Side-chain requirements for a minibinder against a GIY-YIG domain

A helical tryptophan, with its broad ring and single hydrogen-bond donor, is the most distinctive residue of the site examined here on a bacterial GIY-YIG catalytic domain protein. A 94-residue minibinder lays its first helix against this tryptophan and nearby hydrophobic residues, and pairs its second strand with a target strand. All structures and binding outcomes here are computed, not measured.

Target sequence: MKYVYLLQRIRFTRQHYIGITRNLRDRLKQHNAGKSPHTAKYRPWKLIVALYFDDDEQAMTFKRYLQNRLWFRVSQTSLLVRA

Starting binder: QEFDPEAILRSLLIVLRILMQYNDEDEESYERAAKKVRRILKEFSREGGVSSDDLIRLLERIVRSFEVEVPGYEYSFHYDPSTGTLIIRFRPRR

Structure prediction before any mutation:
Amino acid sequence: MKYVYLLQRIRFTRQHYIGITRNLRDRLKQHNAGKSPHTAKYRPWKLIVALYFDDDEQAMTFKRYLQNRLWFRVSQTSLLVRA
Amino acid sequence: QEFDPEAILRSLLIVLRILMQYNDEDEESYERAAKKVRRILKEFSREGGVSSDDLIRLLERIVRSFEVEVPGYEYSFHYDPSTGTLIIRFRPRR
Repeated sequence: MKYVYLLQRIRFTRQHYIGITRNLRDRLKQHNAGKSPHTAKYRPWKLIVALYFDDDEQAMTFKRYLQNRLWFRVSQTSLLVRA
Repeated sequence: QEFDPEAILRSLLIVLRILMQYNDEDEESYERAAKKVRRILKEFSREGGVSSDDLIRLLERIVRSFEVEVPGYEYSFHYDPSTGTLIIRFRPRR
């Protein structure tokens, strides 16, 4: 059982982080306390969406889907490519 | 415990985009759906005294009306007041 979660950087709303955890509150606290090297430099963060899966493998698969799509940035890239 | 409808809207729109993109819906379809959601939430937020549970149930019905799926799964919406987060729970379809 895991959450796939999406953080948004408060000071730059185009910057996101996708993570996975069994405990959303503890993990968000760790990010904002600077205990995660990938996110500490860009604090503060807010949690905007969490997807909860009973199946750990499906959680990992969906996390990879979100990361590979890059659609929060890709929507701009897709518009540029299409326009 | 107070909730922020604007934050819930932003979260919902991200969920909607994820689900619609997963179902190969185009940007134009997403924009139409997002406009509908924004309008409904704007009217909801003008009616003070309505619970976050009522809002979540409304939003779930709206998202379900777009018939977007993750194959093999059902989903439901939940609100986590400890983080102020919209949670989408996916359960295997029987």

Each round mutates the running best, initially the starting binder, and mutations are carried forward only where stated.

Round 1. With F90V, computed binding goes down sharply. Binder Phe90, in the second strand, rests against target Leu51 and Phe53 and shares a backbone hydrogen bond with Tyr52. The variant cannot be placed reliably on the target, perhaps because valine is too short to replace the ring.

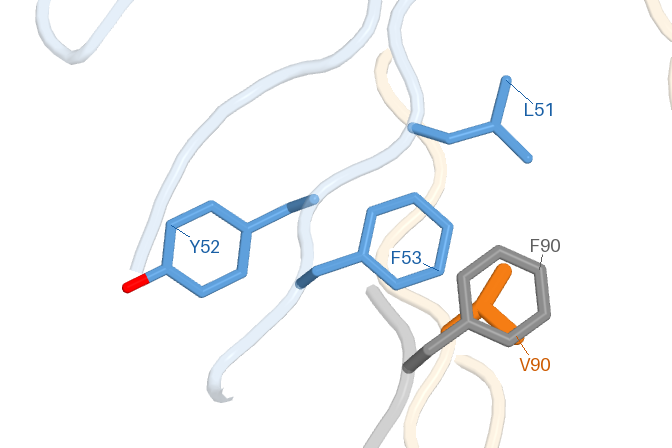
F90V beside target Leu51, Tyr52 and Phe53, with the old side chain gray, the new one orange and target residues blue. Each close-up shows one of several predicted models, with close polar atoms joined by dashes; some don't hold up in repeat predictions, and the text doesn't count them.

Round 2. I88V is predicted to bind more tightly and becomes the running best. Either residue at this strand position touches target Leu51 and forms backbone hydrogen bonds with Ala50 and Tyr52. Valine suits strands well, but the unchanged contacts do not explain the gain.

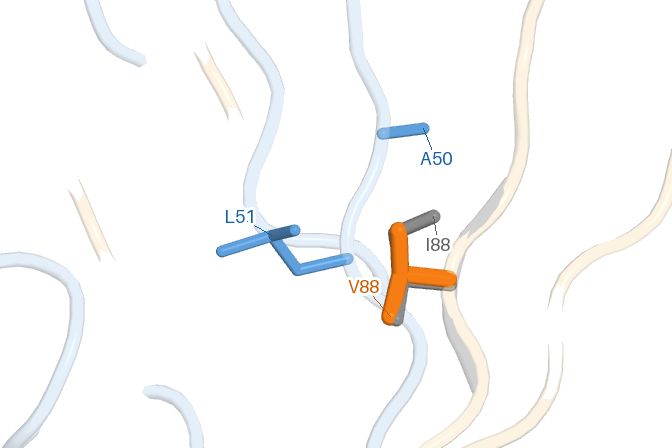
I88V beside target Ala50 and Leu51.

Round 3. Y22V+T85W is expected to be a much weaker binder. In the first helix, binder Val22 keeps the tyrosine's contacts with target Phe62 and Tyr65. In the strand, binder Trp85 still meets target Leu47 but trades Val49 for Leu24 and Arg25. Either the lost ring or the added bulk could be responsible.

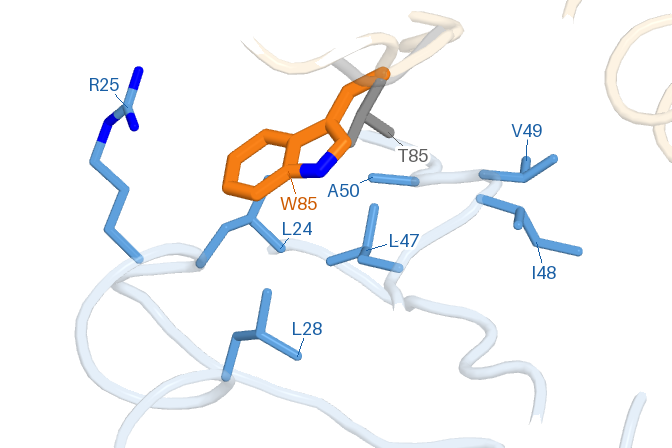
T85W among target Leu24, Arg25, Leu47 and Val49.

Round 4. R38E leaves computed binding about the same. Neither side chain at this position in the binder's second helix makes a lasting target contact here, which probably explains why charge reversal is tolerated.

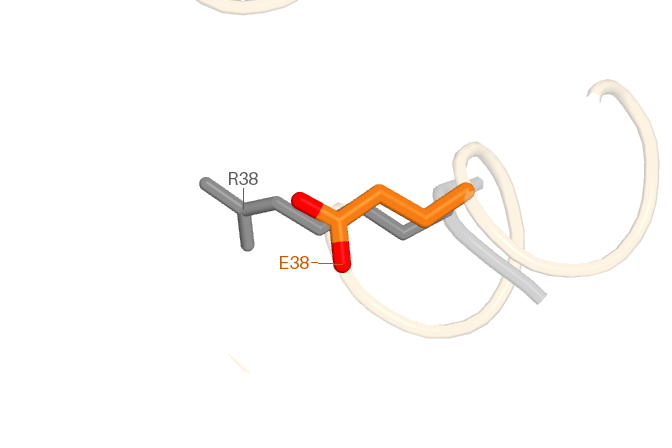
R38E, with no target residue near enough to draw.

Round 5. I87E+F90T is predicted to bind far more weakly. Binder Ile87 previously lay against target Tyr3, and binder Phe90 against target Leu51 and Phe53; now no dependable complex emerges. Both mutations make hydrophobic strand positions more polar, and their effects cannot be separated.

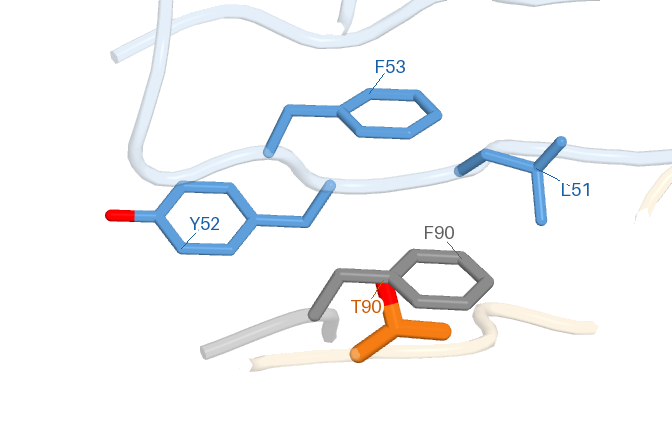
F90T beside target Leu51, Tyr52 and Phe53.

Round 6. F90V, now in a binder carrying Val88, sends computed binding steeply down. Binder Val90 retains the backbone bond to target Tyr52 but loses Leu51 and Phe53, and binder Ser11 loses its bond to target Ile48. Strand pairing apparently cannot compensate for the missing side-chain packing.

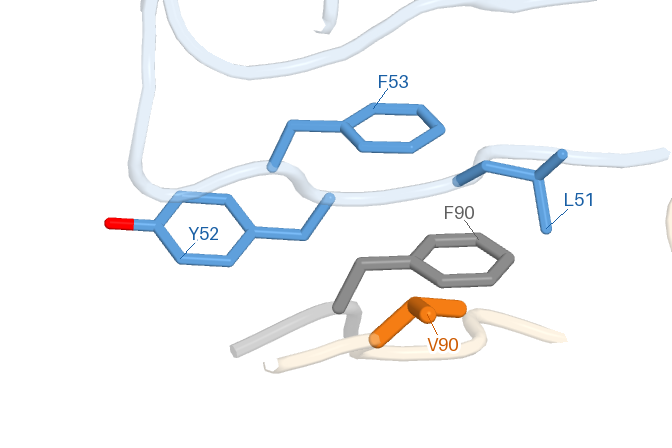
F90V with target Leu51, Tyr52 and Phe53.

Round 7. With Q21D+P92K, computed binding goes up, and both mutations join Val88 in the running best. Binder Gln21 simply lay against target Trp71; Asp21 keeps that contact, hydrogen-bonds to target Tyr65 and Trp71, and forms a salt bridge with Arg69. Where binder Pro92 touched target Asp54, Lys92 makes a backbone hydrogen bond to it and a salt bridge with target Asp55. Strand pairing also extends, joining binder Leu86 to target Ile48 and binder Phe90 to target Asp54. Complementary charges and the backbone NH that proline lacks plausibly help, though neither mutation can be credited alone.

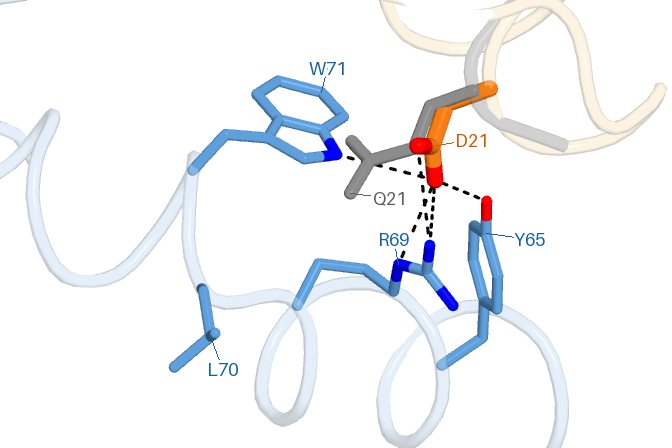
Q21D among target Tyr65, Arg69, Leu70 and Trp71.

Round 8. I18Q+Y22F is expected to be a far weaker binder. In the running best, binder Ile18 sits against target Phe62, Leu66 and Trp71, and binder Tyr22 against target Phe62 and Tyr65. The variant's placement is uncertain. A polar amide would suit this oily patch poorly, although the missing tyrosine hydroxyl may also matter.

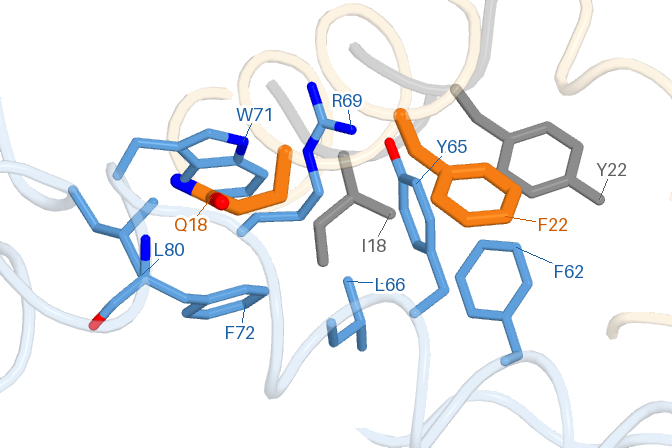
I18Q+Y22F laid onto the earlier design's pose, near target Phe62, Tyr65, Leu66 and Trp71.

Round 9. F90V, made alongside Asp21 and Lys92 in the binder, is predicted to bind much more weakly. Packing against target Leu51 and Phe53 disappears, as does the backbone bond to Asp54. The binder shifts, and its Asp21 leaves target Trp71. New salt bridges from binder Arg89 and Arg91 to target Asp54 seem a poor substitute.

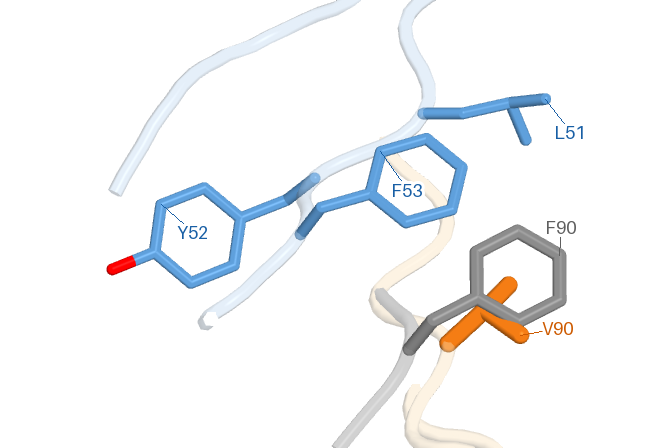
F90V next to target Leu51, Tyr52 and Phe53.

Round 10. S11K brings computed binding down sharply. Binder Ser11, in the first helix, hydrogen-bonds to the backbone of target Ile48, whereas the lysine variant has no reliable docking arrangement. A long, charged side chain probably cannot fit so close to the target backbone.

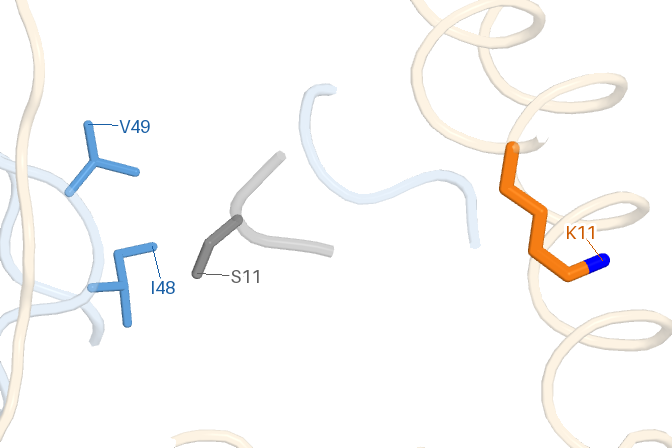
S11K laid onto the earlier design's pose, beside target Ile48 and Val49.

Round 11. For I18Q+I87F, far weaker binding is predicted. The complex is too uncertain to assign new contacts. Binder Ile87 only grazed target Tyr3, Ala50 and Tyr52, whereas binder Ile18 packed into the helical patch, so glutamine is a plausible cause, though this pair does not isolate it.

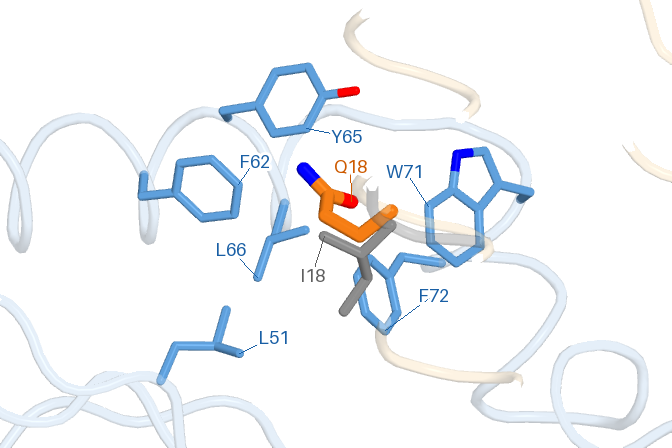
I18Q laid onto the earlier design's pose, near target Phe62, Leu66 and Trp71.

Round 12. Y75F is expected to bind about as well as the running best, which is kept. Neither ring, in the binder's first strand, consistently touches the target, so the hydroxyl appears dispensable. Binder Asp80 loses its salt bridge with target Arg25 at no evident cost.

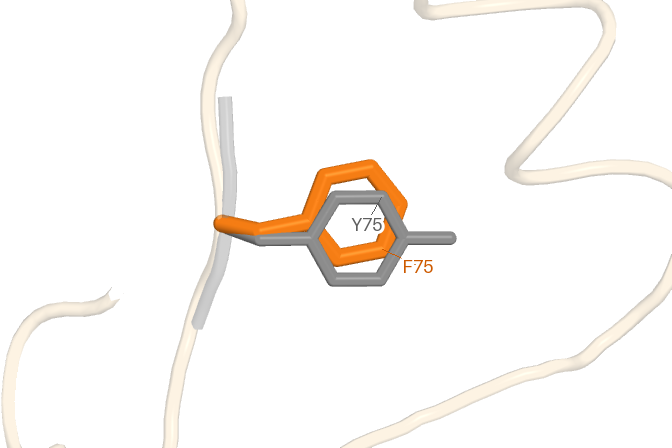
Y75F, with no target residue near enough to draw.

Round 13. Y22F+F90V lowers computed binding greatly. Binder Phe22 still meets target Phe62 and Tyr65 but lacks the backbone hydrogen bond to the latter. Binder Val90 again misses target Leu51 and Phe53. Since F90V alone causes a large drop, little can be concluded about Y22F.

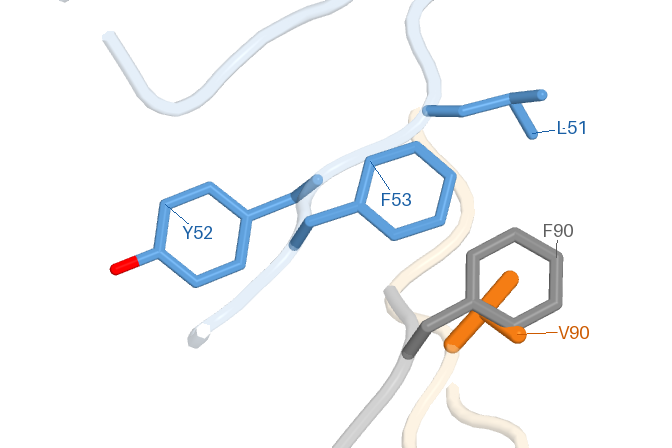
F90V near target Leu51, Tyr52 and Phe53.

Round 14. Y22F+I87F is predicted to bind much more weakly. Binder Phe87 packs against target Tyr3, Leu24 and Ala50, where isoleucine made only glancing contacts, while binder Phe22 keeps target Phe62 but loses Tyr65. Binder Asp80 and Ser82 also lose their bonds to target Arg25. The added ring may disturb its surroundings, but either mutation could be at fault.

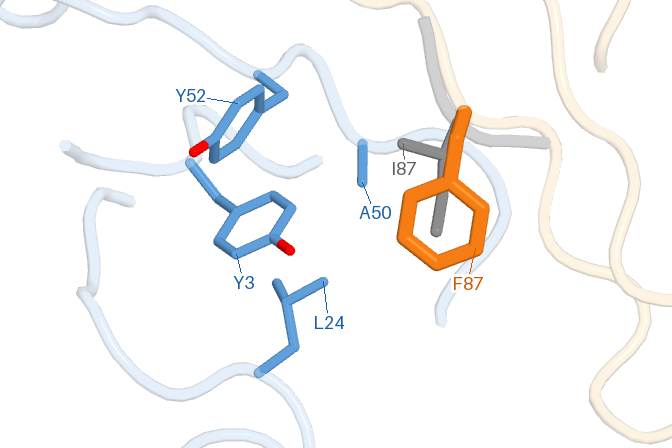
I87F among target Tyr3, Leu24, Ala50 and Tyr52.

Round 15. With I14F+E25I, computed binding goes down. In the first helix, binder Phe14 keeps target Leu6 but exchanges Val49 and Leu80 for His16 and Ile48. Binder Arg17, Ile18 and Asp21 each lose an interaction with target Trp71, suggesting that the larger ring displaces the helix. Binder loop position 25 has no steady contact either way, though an effect there is not excluded.

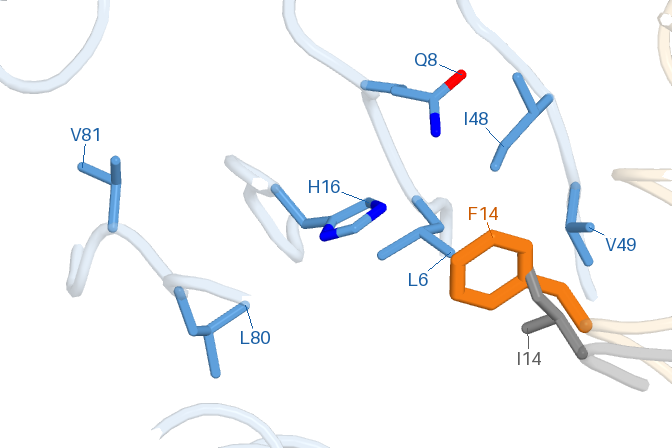
I14F among target Leu6, His16, Ile48, Val49 and Leu80.

Round 16. I18A+D53E is expected to be a much weaker binder. Binder Ala18 only brushes target Phe62 and Leu66 and no longer reaches Trp71. Position 53, in the binder's third helix, holds no target contact before or after, making the underfilled hydrophobic patch the likelier cause.

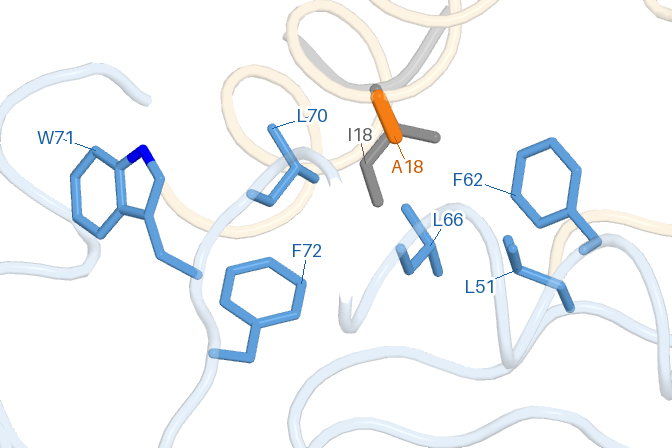
I18A near target Phe62, Leu66, Leu70 and Trp71.

Round 17. S11G+Y73W takes computed binding far down. Binder Gly11 lacks the hydroxyl that could bond to target Ile48, and glycine tends to loosen helices. In the first strand, binder Trp73 loses the tyrosine's hydrogen bond to target Asp55 and its contact with Gln58. Either loss could matter.

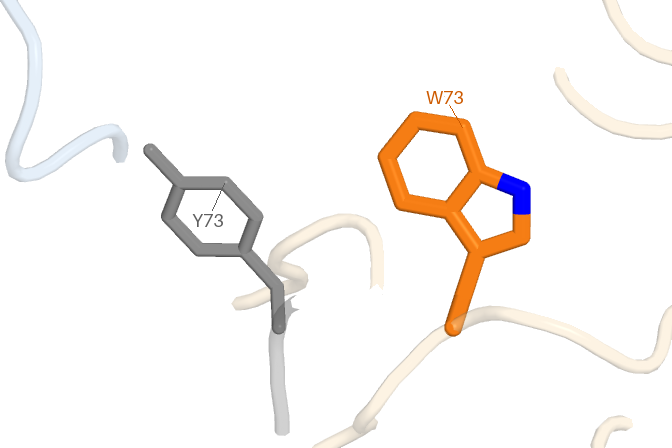
Y73W, with the old binder laid onto the new pose and no target residue near enough to draw.

Round 18. I18Q alone is predicted to bind far more weakly. Isoleucine's packing against target Phe62, Leu66 and Trp71 gives way to a complex that cannot be modelled with confidence. Glutamine is thus enough for a loss like those of rounds 8 and 11, probably because its amide cannot replace that nonpolar surface.

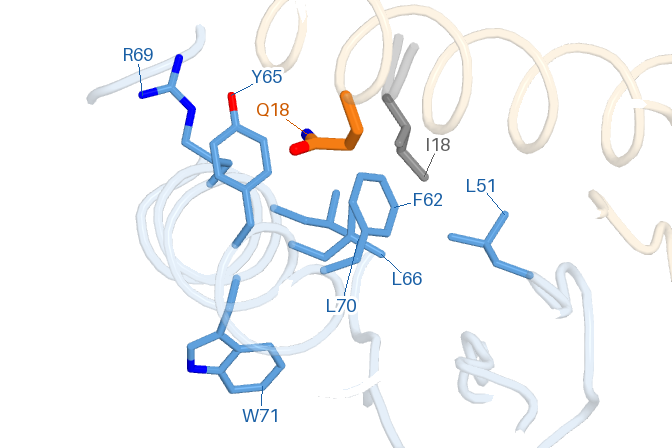
I18Q among target Phe62, Tyr65, Leu66 and Trp71.

Round 19. With I18A alone, computed binding goes down greatly. Binder Ala18 retains target Phe62 but loses Leu66 and Trp71, and binder Val15 parts from target Val49. Taken with glutamine, alanine suggests that this position needs both bulk and hydrophobicity.

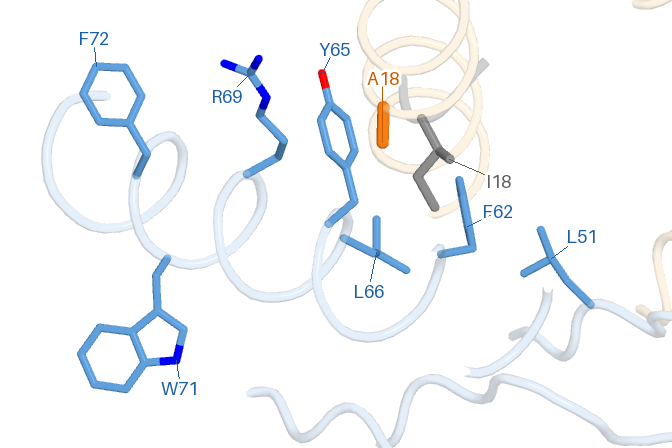
I18A among target Leu51, Phe62, Leu66 and Trp71.

The best design overall is that of round 7, carrying Q21D+I88V+P92K. It is predicted to bind far more tightly than the starting binder, through a confidently modelled interface.

Final binder: QEFDPEAILRSLLIVLRILMDYNDEDEESYERAAKKVRRILKEFSREGGVSSDDLIRLLERIVRSFEVEVPGYEYSFHYDPSTGTLIVRFRKRR

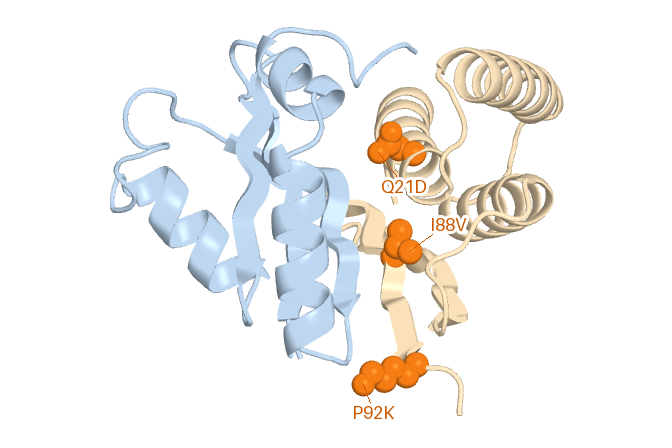
The final complex, with the target pale blue, the binder pale orange and the side chains changed by Q21D+I88V+P92K as orange spheres.

The predictions favor a binder with two hydrophobic anchors: a bulky aliphatic Ile18 against target Phe62, Leu66 and Trp71, and an aromatic Phe90 against target Leu51 and Phe53. Its strand pairs with the target backbone from Ile48 to Asp54, with valine preferred to isoleucine at binder position 88. A small hydrogen-bonding residue, binder Ser11, suits the close approach to target Ile48. Complementary charges, tested only together, are also favored: binder Asp21 facing target Tyr65, Arg69 and Trp71, and binder Lys92 facing target Asp55.

The predictions disfavor shrinking either anchor, making binder position 18 polar, or placing lysine at 11. Less directly, paired mutations argue for keeping the binder's tyrosines at 22 and 73 and avoiding aromatic bulk at 14, 85 and 87.